Student: The target is the bacterial Co2+/Mg2+ efflux protein ApaG: MVRIQVFPEYIPEQSSPEVSRFSFTYRVIITNLGMAKVKLLSRHWLIINAEGDQERVDGPGVVGYTPELEAGESFEYSSHCPINTNWGTMEGSYTMMREDGSKFEANIERFYLVSDEVLA

The starting design is an 84-residue minibinder: QVIFNSSSNPEVAIEALLLLIEALLEAAKEGKDPERAYRVLKIAEKMVKFERKRAKDDPEIRKELKKLLKELRKEFSKAIKDMQ

The two are predicted to dock like this:
Amino acid sequence: MVRIQVFPEYIPEQSSPEVSRFSFTYRVIITNLGMAKVKLLSRHWLIINAEGDQERVDGPGVVGYTPELEAGESFEYSSHCPINTNWGTMEGSYTMMREDGSKFEANIERFYLVSDEVLA
Amino acid sequence: QVIFNSSSNPEVAIEALLLLIEALLEAAKEGKDPERAYRVLKIAEKMVKFERKRAKDDPEIRKELKKLLKELRKEFSKAIKDMQ
Repeated sequence: MVRIQVFPEYIPEQSSPEVSRFSFTYRVIITNLGMAKVKLLSRHWLIINAEGDQERVDGPGVVGYTPELEAGESFEYSSHCPINTNWGTMEGSYTMMREDGSKFEANIERFYLVSDEVLA
Repeated sequence: QVIFNSSSNPEVAIEALLLLIEALLEAAKEGKDPERAYRVLKIAEKMVKFERKRAKDDPEIRKELKKLLKELRKEFSKAIKDMQ
């Protein structure tokens, strides 16, 4: 079992609301709650803005790493997500590999990206 | 704001959405600006409608989200009164 925690944050200094640019960072903590080692192979994101427009981001690893996690180990990273509405969502998965080479998807529950501009 | 797991429990997703909406409304009310509170309530309504559309095959979840919409509409009435 892999636990995924995500902590998004709006970044006003990297945003330009007048041209519909809203930038977020998100910090991710990935914890192996299982008994056997796992390896993160790839990331799969679905980004949906407030109008329902979808963008997919798929790629190897996270921030240049394909971390291996022993039982109880965590890996933490941050990345960014620009969107063109003042709020939106992200969701997705990581493709993980077990010691025997079998793969499974570690689900990333939908989380909300909400800019300060919502309160303007 | 974001919670973990390799699989989703629908009741946990509704609770997370409720907490987000409560935080947005609290922030919107800090300036005692009822027009801002109204605008944030409109956004919250859109979030709930979005989640309800995603839950189209889950009658229990749709029912819970409809209850949340009703609660939001009570807050709309309150915000409209405060704008007068």

Where do they meet?

Tutor: Two binder helices cover the target's strand residues Trp87, Tyr112 and Val114, its loop residue Arg110, and its helical Val118 and Leu119. The binder's first strand lies by the target's Ile4 and Gln5. All structures and binding changes here are computed, not measured, and reflect how a predictive model rates each variant's interface.

Student: The best design so far is our reference. What happens with arginine in place of the binder's Lys46 and histidine in place of Arg54?

Tutor: Predicted affinity is lower. On the second helix, Lys46 forms a salt bridge with target Glu51, hydrogen-bonds to the Ala50 backbone and rests against Trp87; Arg46 keeps only glancing contact. His54 eases a like-charge pairing with target Arg110 but loses the packing there. Either mutation could be responsible.

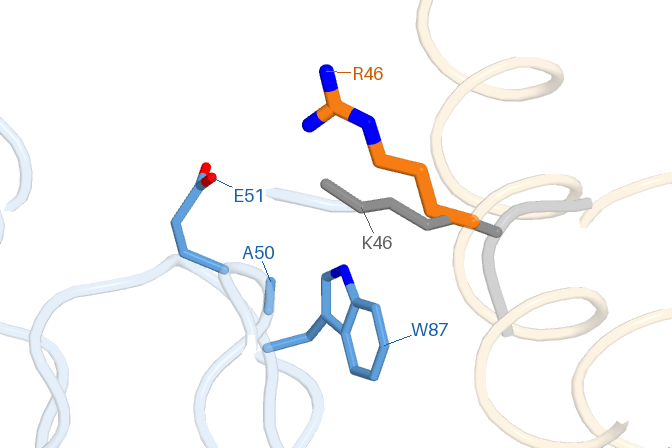
Arginine in place of Lys46 near target Ala50, Glu51 and Trp87, with the old side chain gray, the new orange and target residues blue. In every panel, a dashed line is a polar contact in that particular model; only those that persist from model to model count as bonds in the text.

Student: And arginine in place of Lys46 with valine in place of Ala28?

Tutor: That pair is expected to hurt. Arg46 keeps only the salt bridge, Val28 loses alanine's faint contact with target Leu119, and the binder shifts, taking its Met47 off target Tyr112. Arg46 is common to both rounds, but neither tests it alone.

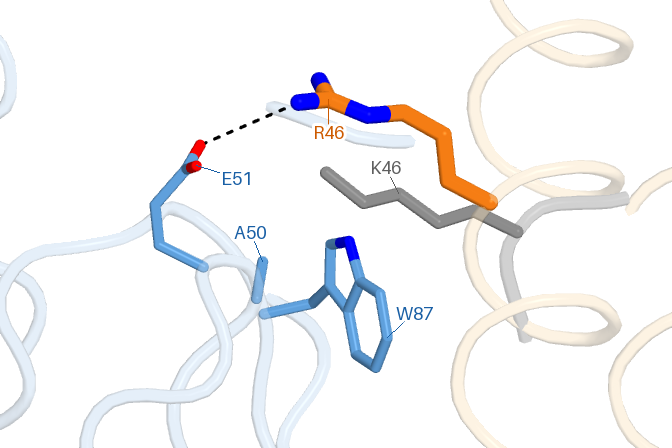
Arginine in place of Lys46, beside target Ala50, Glu51 and Trp87.

Student: What about arginine in place of Glu15?

Tutor: It scores level with the reference, and ties are not carried forward. Neither side chain at this first-helix position makes lasting contact with the target, although binder Phe50 now meets target Thr89.

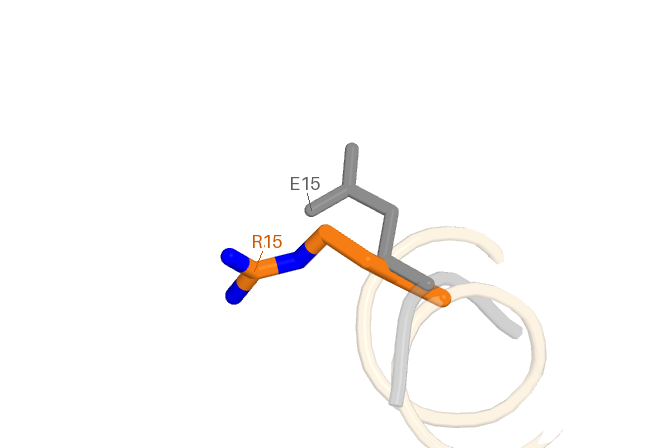
Arginine in place of Glu15, with no target residue nearby.

Student: Leucine in place of Phe4, on the first strand?

Tutor: It is predicted to be tolerated. The ring lies against target Ile4 and Gln5, while leucine only grazes Gln5, Val6 and Phe7, so that packing seems dispensable.

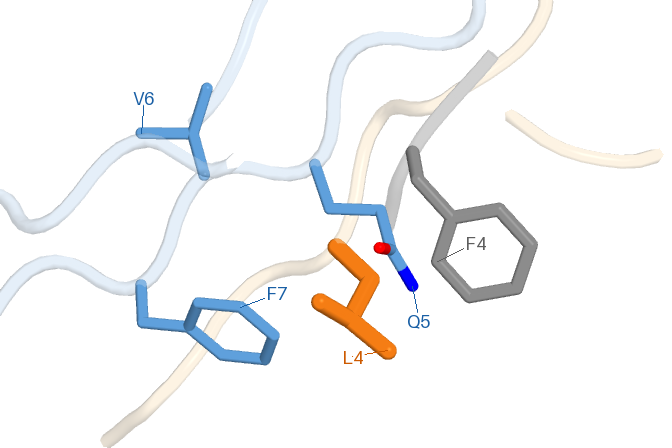
Leucine in place of Phe4 near target Gln5, Val6 and Phe7, with the old binder overlaid on the new pose.

Student: What does phenylalanine in place of Met47 do?

Tutor: It is predicted to be very damaging. Met47, on the second helix, fits against target Trp87 and Tyr112. With phenylalanine, the binder cannot be placed reliably. Perhaps a flexible chain fits between those aromatics where a rigid ring cannot.

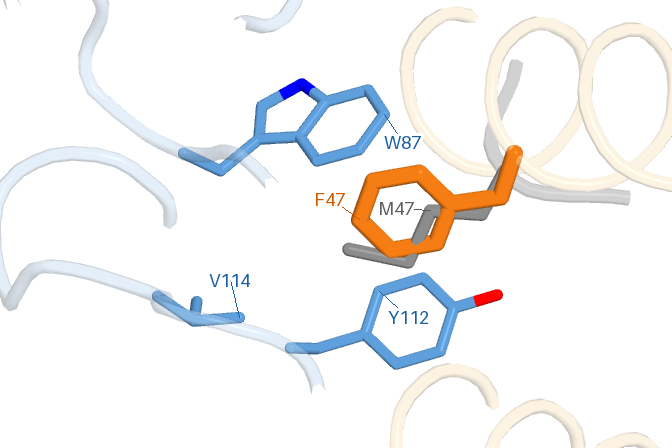
Phenylalanine in place of Met47, with target Trp87, Tyr112 and Val114.

Student: Phenylalanine in place of the binder's Val2?

Tutor: Predicted affinity hardly moves. Valine contacts target Pro8, whereas phenylalanine reaches Val114 and Leu119, and binder Gln1 picks up target Glu9 and Tyr10. So much rearrangement to so little effect suggests that the binder's first strand is loosely anchored.

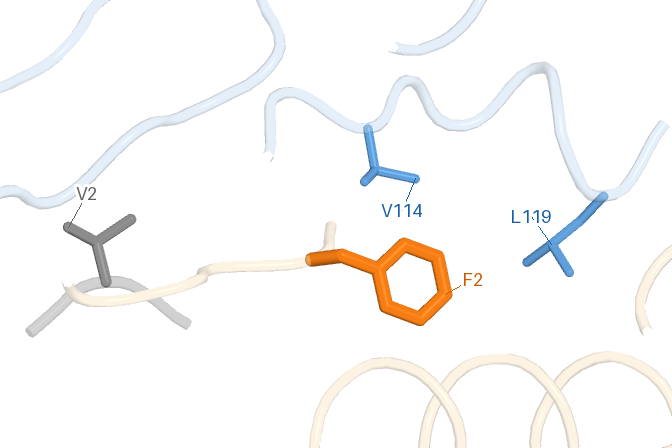
Phenylalanine in place of Val2 near target Val114 and Leu119, with the old binder overlaid on the new pose.

Student: And alanine in place of Val2?

Tutor: This too is predicted to be tolerated. The contact with target Pro8 goes and nothing replaces it, so side-chain size seems unimportant here.

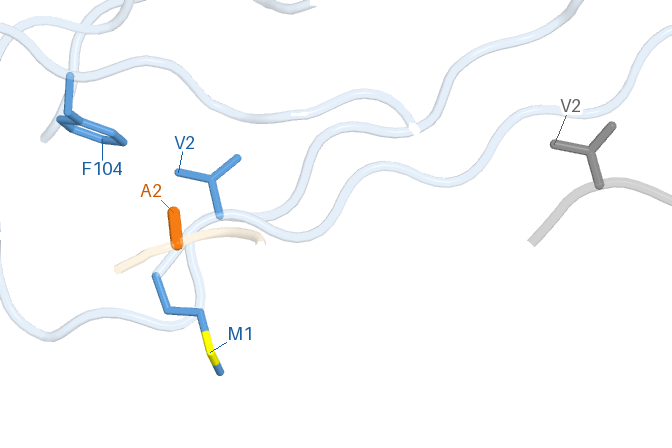
Alanine in place of binder Val2 near target Met1, Val2 and Phe104, with the old binder overlaid on the new pose.

Student: What of threonine in place of Ile43 with methionine in place of Arg54?

Tutor: The pair is expected to help, and becomes the reference. Met54 still lies against target Arg110 but is uncharged, which plausibly relieves repulsion. Thr43 keeps target Val118 and gives up Trp87. Binder Val40 and Phe50 gain target Leu119 and Thr89 respectively, while Lys46 loses its contacts. Neither mutation can be credited alone.

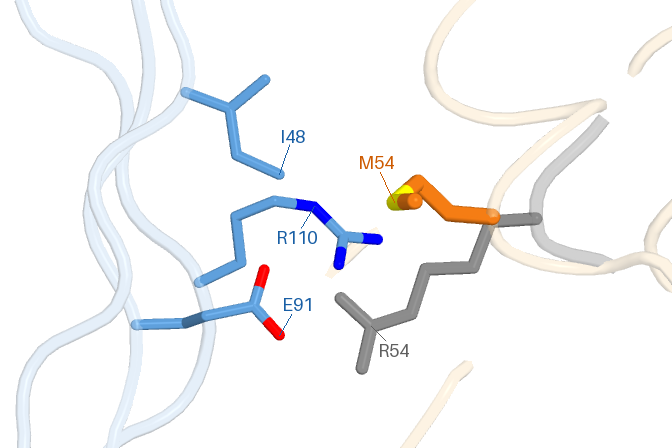
Methionine in place of Arg54, with target Ile48, Glu91 and Arg110.

Student: Histidine in place of Ser8, in the binder's loop?

Tutor: Predicted affinity is higher, so His8 is kept. Serine only brushes target Asn107 and Glu109; the longer histidine hydrogen-bonds to Glu109 and packs against it, probably a good match for that acid. Binder Val12 also reaches Glu109, binder Val2 pairs backbones with target Val6, and Lys46 regains its salt bridge.

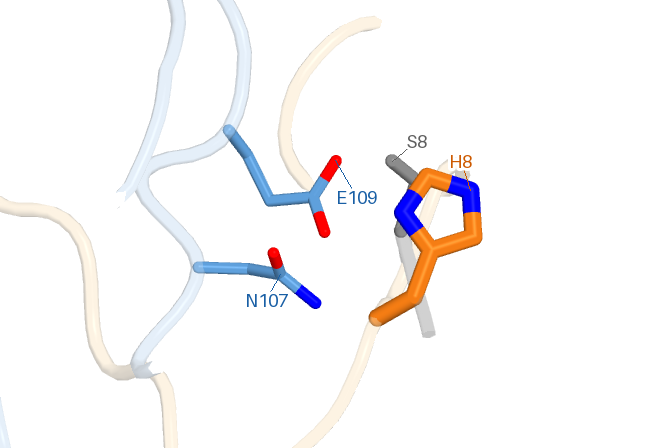
Histidine in place of Ser8, with target Asn107 and Glu109.

Student: Asparagine in place of Ala27, plus glutamine in place of Phe50?

Tutor: Together they are expected to reduce affinity. Asn27 touches target Leu119 as alanine does. Phe50 spans target Ile48, Trp87, Thr89 and Arg110, but glutamine retains only Trp87 and adds a hydrogen bond to the Asn49 backbone. Binder Val40 and Met47 also lose some packing. Losing the ring's broad coverage is a likely cause, though it is not isolated.

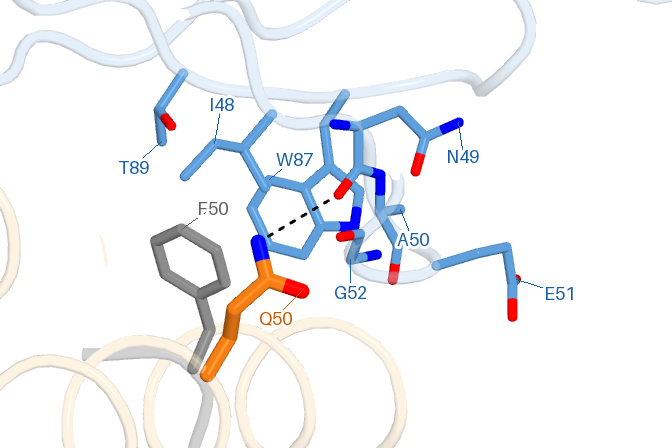
Glutamine in place of Phe50, with target residues including Ile48, Asn49, Trp87 and Thr89.

Student: Histidine in place of Asn5?

Tutor: No real change is predicted. This loop position goes from skimming target Val2, Arg3, Ile4 and Asn107 to resting on Arg3, without evident benefit.

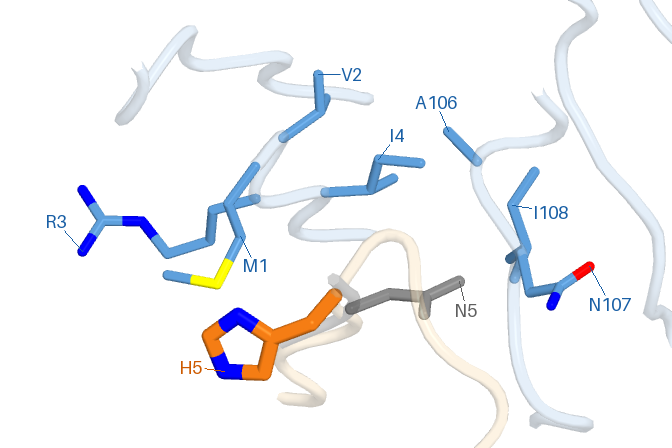
Histidine in place of Asn5, with target residues including Arg3, Ile4 and Asn107.

Student: How does serine in place of Met54 fare?

Tutor: It scores below the reference. Serine scarcely reaches target Arg110, and binder His8 loses its packing against Glu109. Since serine is also uncharged, methionine's long nonpolar chain probably contributes in its own right.

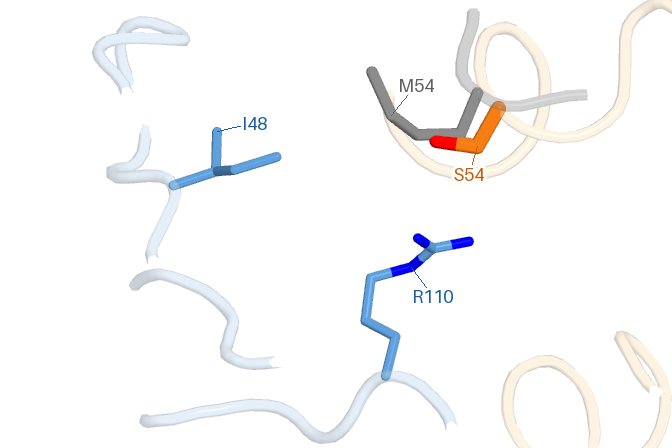
Serine in place of Met54, with target Ile48 and Arg110.

Student: Leucine in place of Gly31?

Tutor: That is predicted to be advantageous, and joins the reference. Glycine has no lasting target contact and leucine only grazes target Leu119, so contacts explain little. Leucine favors helices more than glycine does and may steady the first helix.

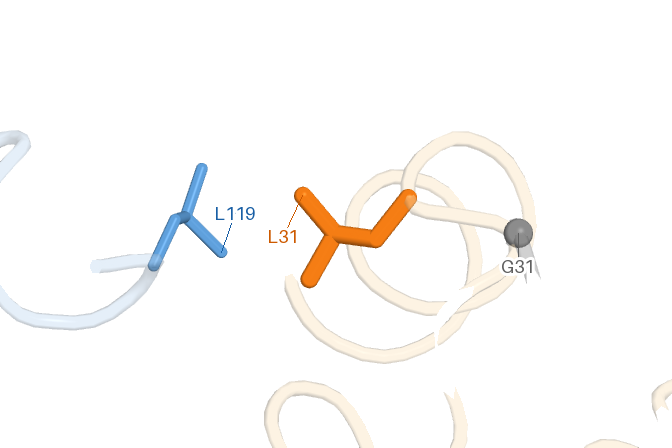
Leucine in place of Gly31, with target Leu119.

Student: Glycine in place of Ala16, on that same helix?

Tutor: Predicted affinity is about the same. Only a faint contact with target Arg110 disappears.

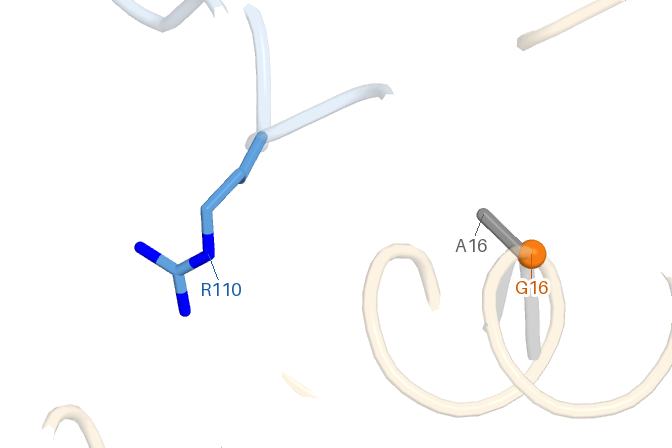
Glycine in place of Ala16, with target Arg110.

Student: Arginine in place of Glu15, with alanine in place of Lys46?

Tutor: The pair is predicted to be tolerated. Arg15 stays clear of the target, while Ala46 loses the salt bridge to target Glu51 and most contact with Trp87. That bridge appears dispensable, so its loss is a doubtful explanation for the first round.

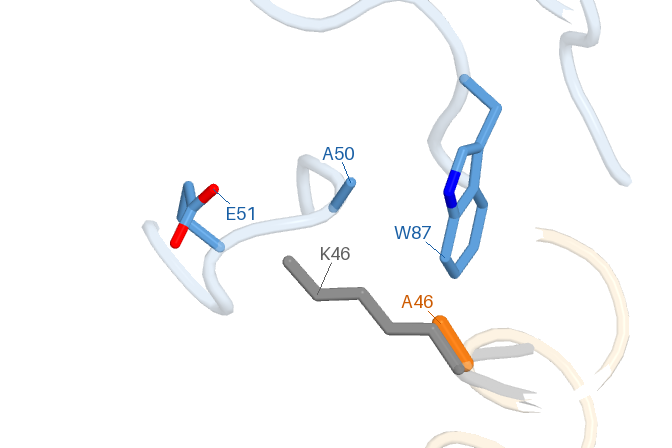
Alanine in place of Lys46, with target Ala50, Glu51 and Trp87.

Student: What if arginine in place of Glu15 accompanies glycine in place of Ala16?

Tutor: They score alongside the reference. The light touch of Ala16 on target Arg110 goes, and neither new residue engages the target.

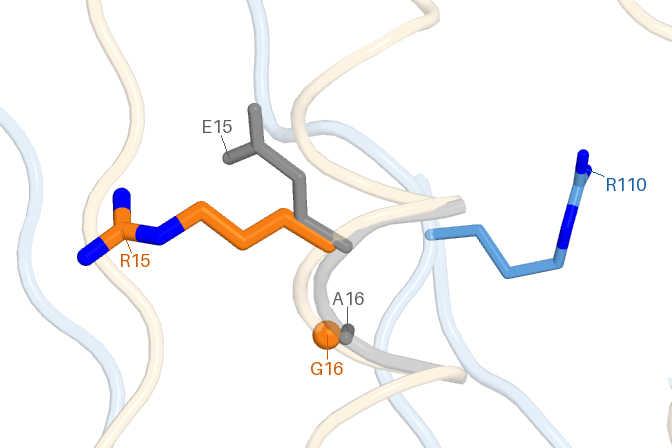
Glycine in place of Ala16 and arginine in place of Glu15, with target Arg110.

Student: Valine in place of Ile3?

Tutor: It is expected neither to help nor to hurt. The shorter strand residue loosens the packing against target Ile4, apparently at little cost.

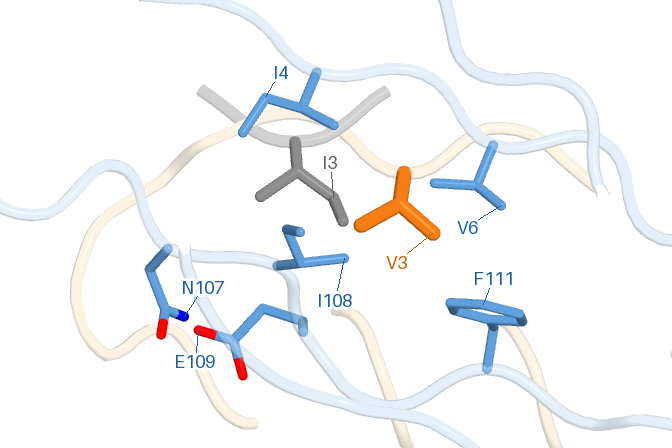
Valine in place of Ile3, with target residues including Ile4, Val6 and Phe111.

Student: And arginine in place of Glu15 alone, on the current reference?

Tutor: Predicted affinity is essentially unchanged. The position still has no target partner, and a new backbone hydrogen bond between binder Asn5 and target Asn107 brings no clear gain.

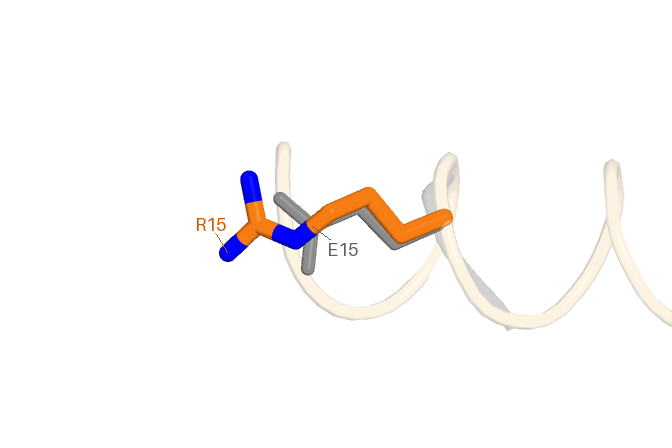
Arginine in place of Glu15, with no target residue close enough to show.

Student: Tyrosine in place of Leu20, with aspartate in place of Phe50?

Tutor: This scores far below the reference, and no dependable binding arrangement emerges. Leu20, on the first helix, sits against target Tyr112 and Val114, where tyrosine may be too bulky. Aspartate would put a charge on the largely nonpolar patch that Phe50 covers. Either or both could be at fault.

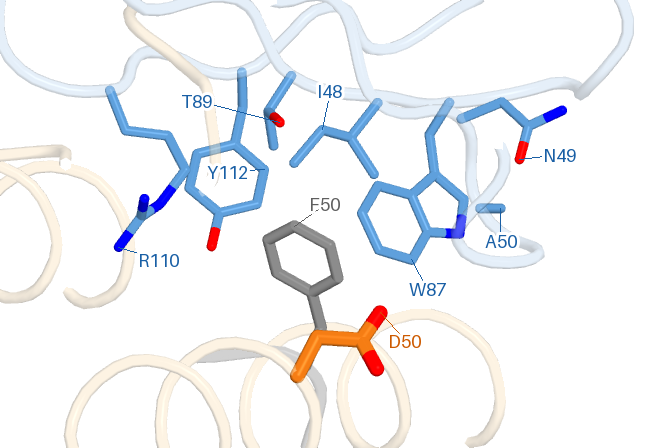
Aspartate in place of Phe50 near target Ile48, Trp87, Thr89 and Arg110, with the variant overlaid on the earlier pose.

Student: Which design is best overall?

Tutor: The one carrying His8, Leu31, Thr43 and Met54. Its predicted affinity is far higher than the start's, and its interface is modelled with confidence: QVIFNSSHNPEVAIEALLLLIEALLEAAKELKDPERAYRVLKTAEKMVKFERKMAKDDPEIRKELKKLLKELRKEFSKAIKDMQ

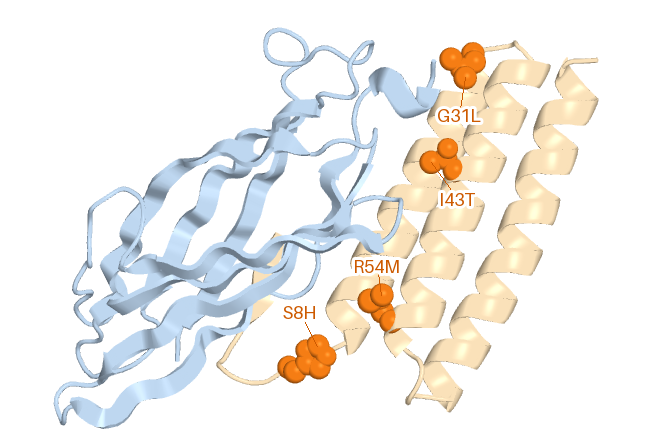
The final complex, with the target pale blue, the binder pale orange and side chains that differ from the start as orange spheres.

Student: So what does this target want from a binder?

Tutor: The predictions favor a nonpolar core, with binder Leu17, Leu20 and a flexible Met47 around target Tyr112, and an aromatic Phe50 over target Ile48, Trp87 and Thr89. Binder Ala27, Val40 and Thr43 cover target Val118 and Leu119, with leucine preferred to glycine at nearby position 31. Target Arg110 suits a salt bridge from binder Glu51 and a long, uncharged side chain at 54, while target Glu109 suits a hydrogen-bonding histidine at 8.

The mutations tried at binder positions 2 to 5, 15 and 16 make little difference. The predictions argue against phenylalanine at 47 and serine at 54 and, less certainly because they come from paired mutations, against polar residues at 50, tyrosine at 20 and arginine at 46 or 54.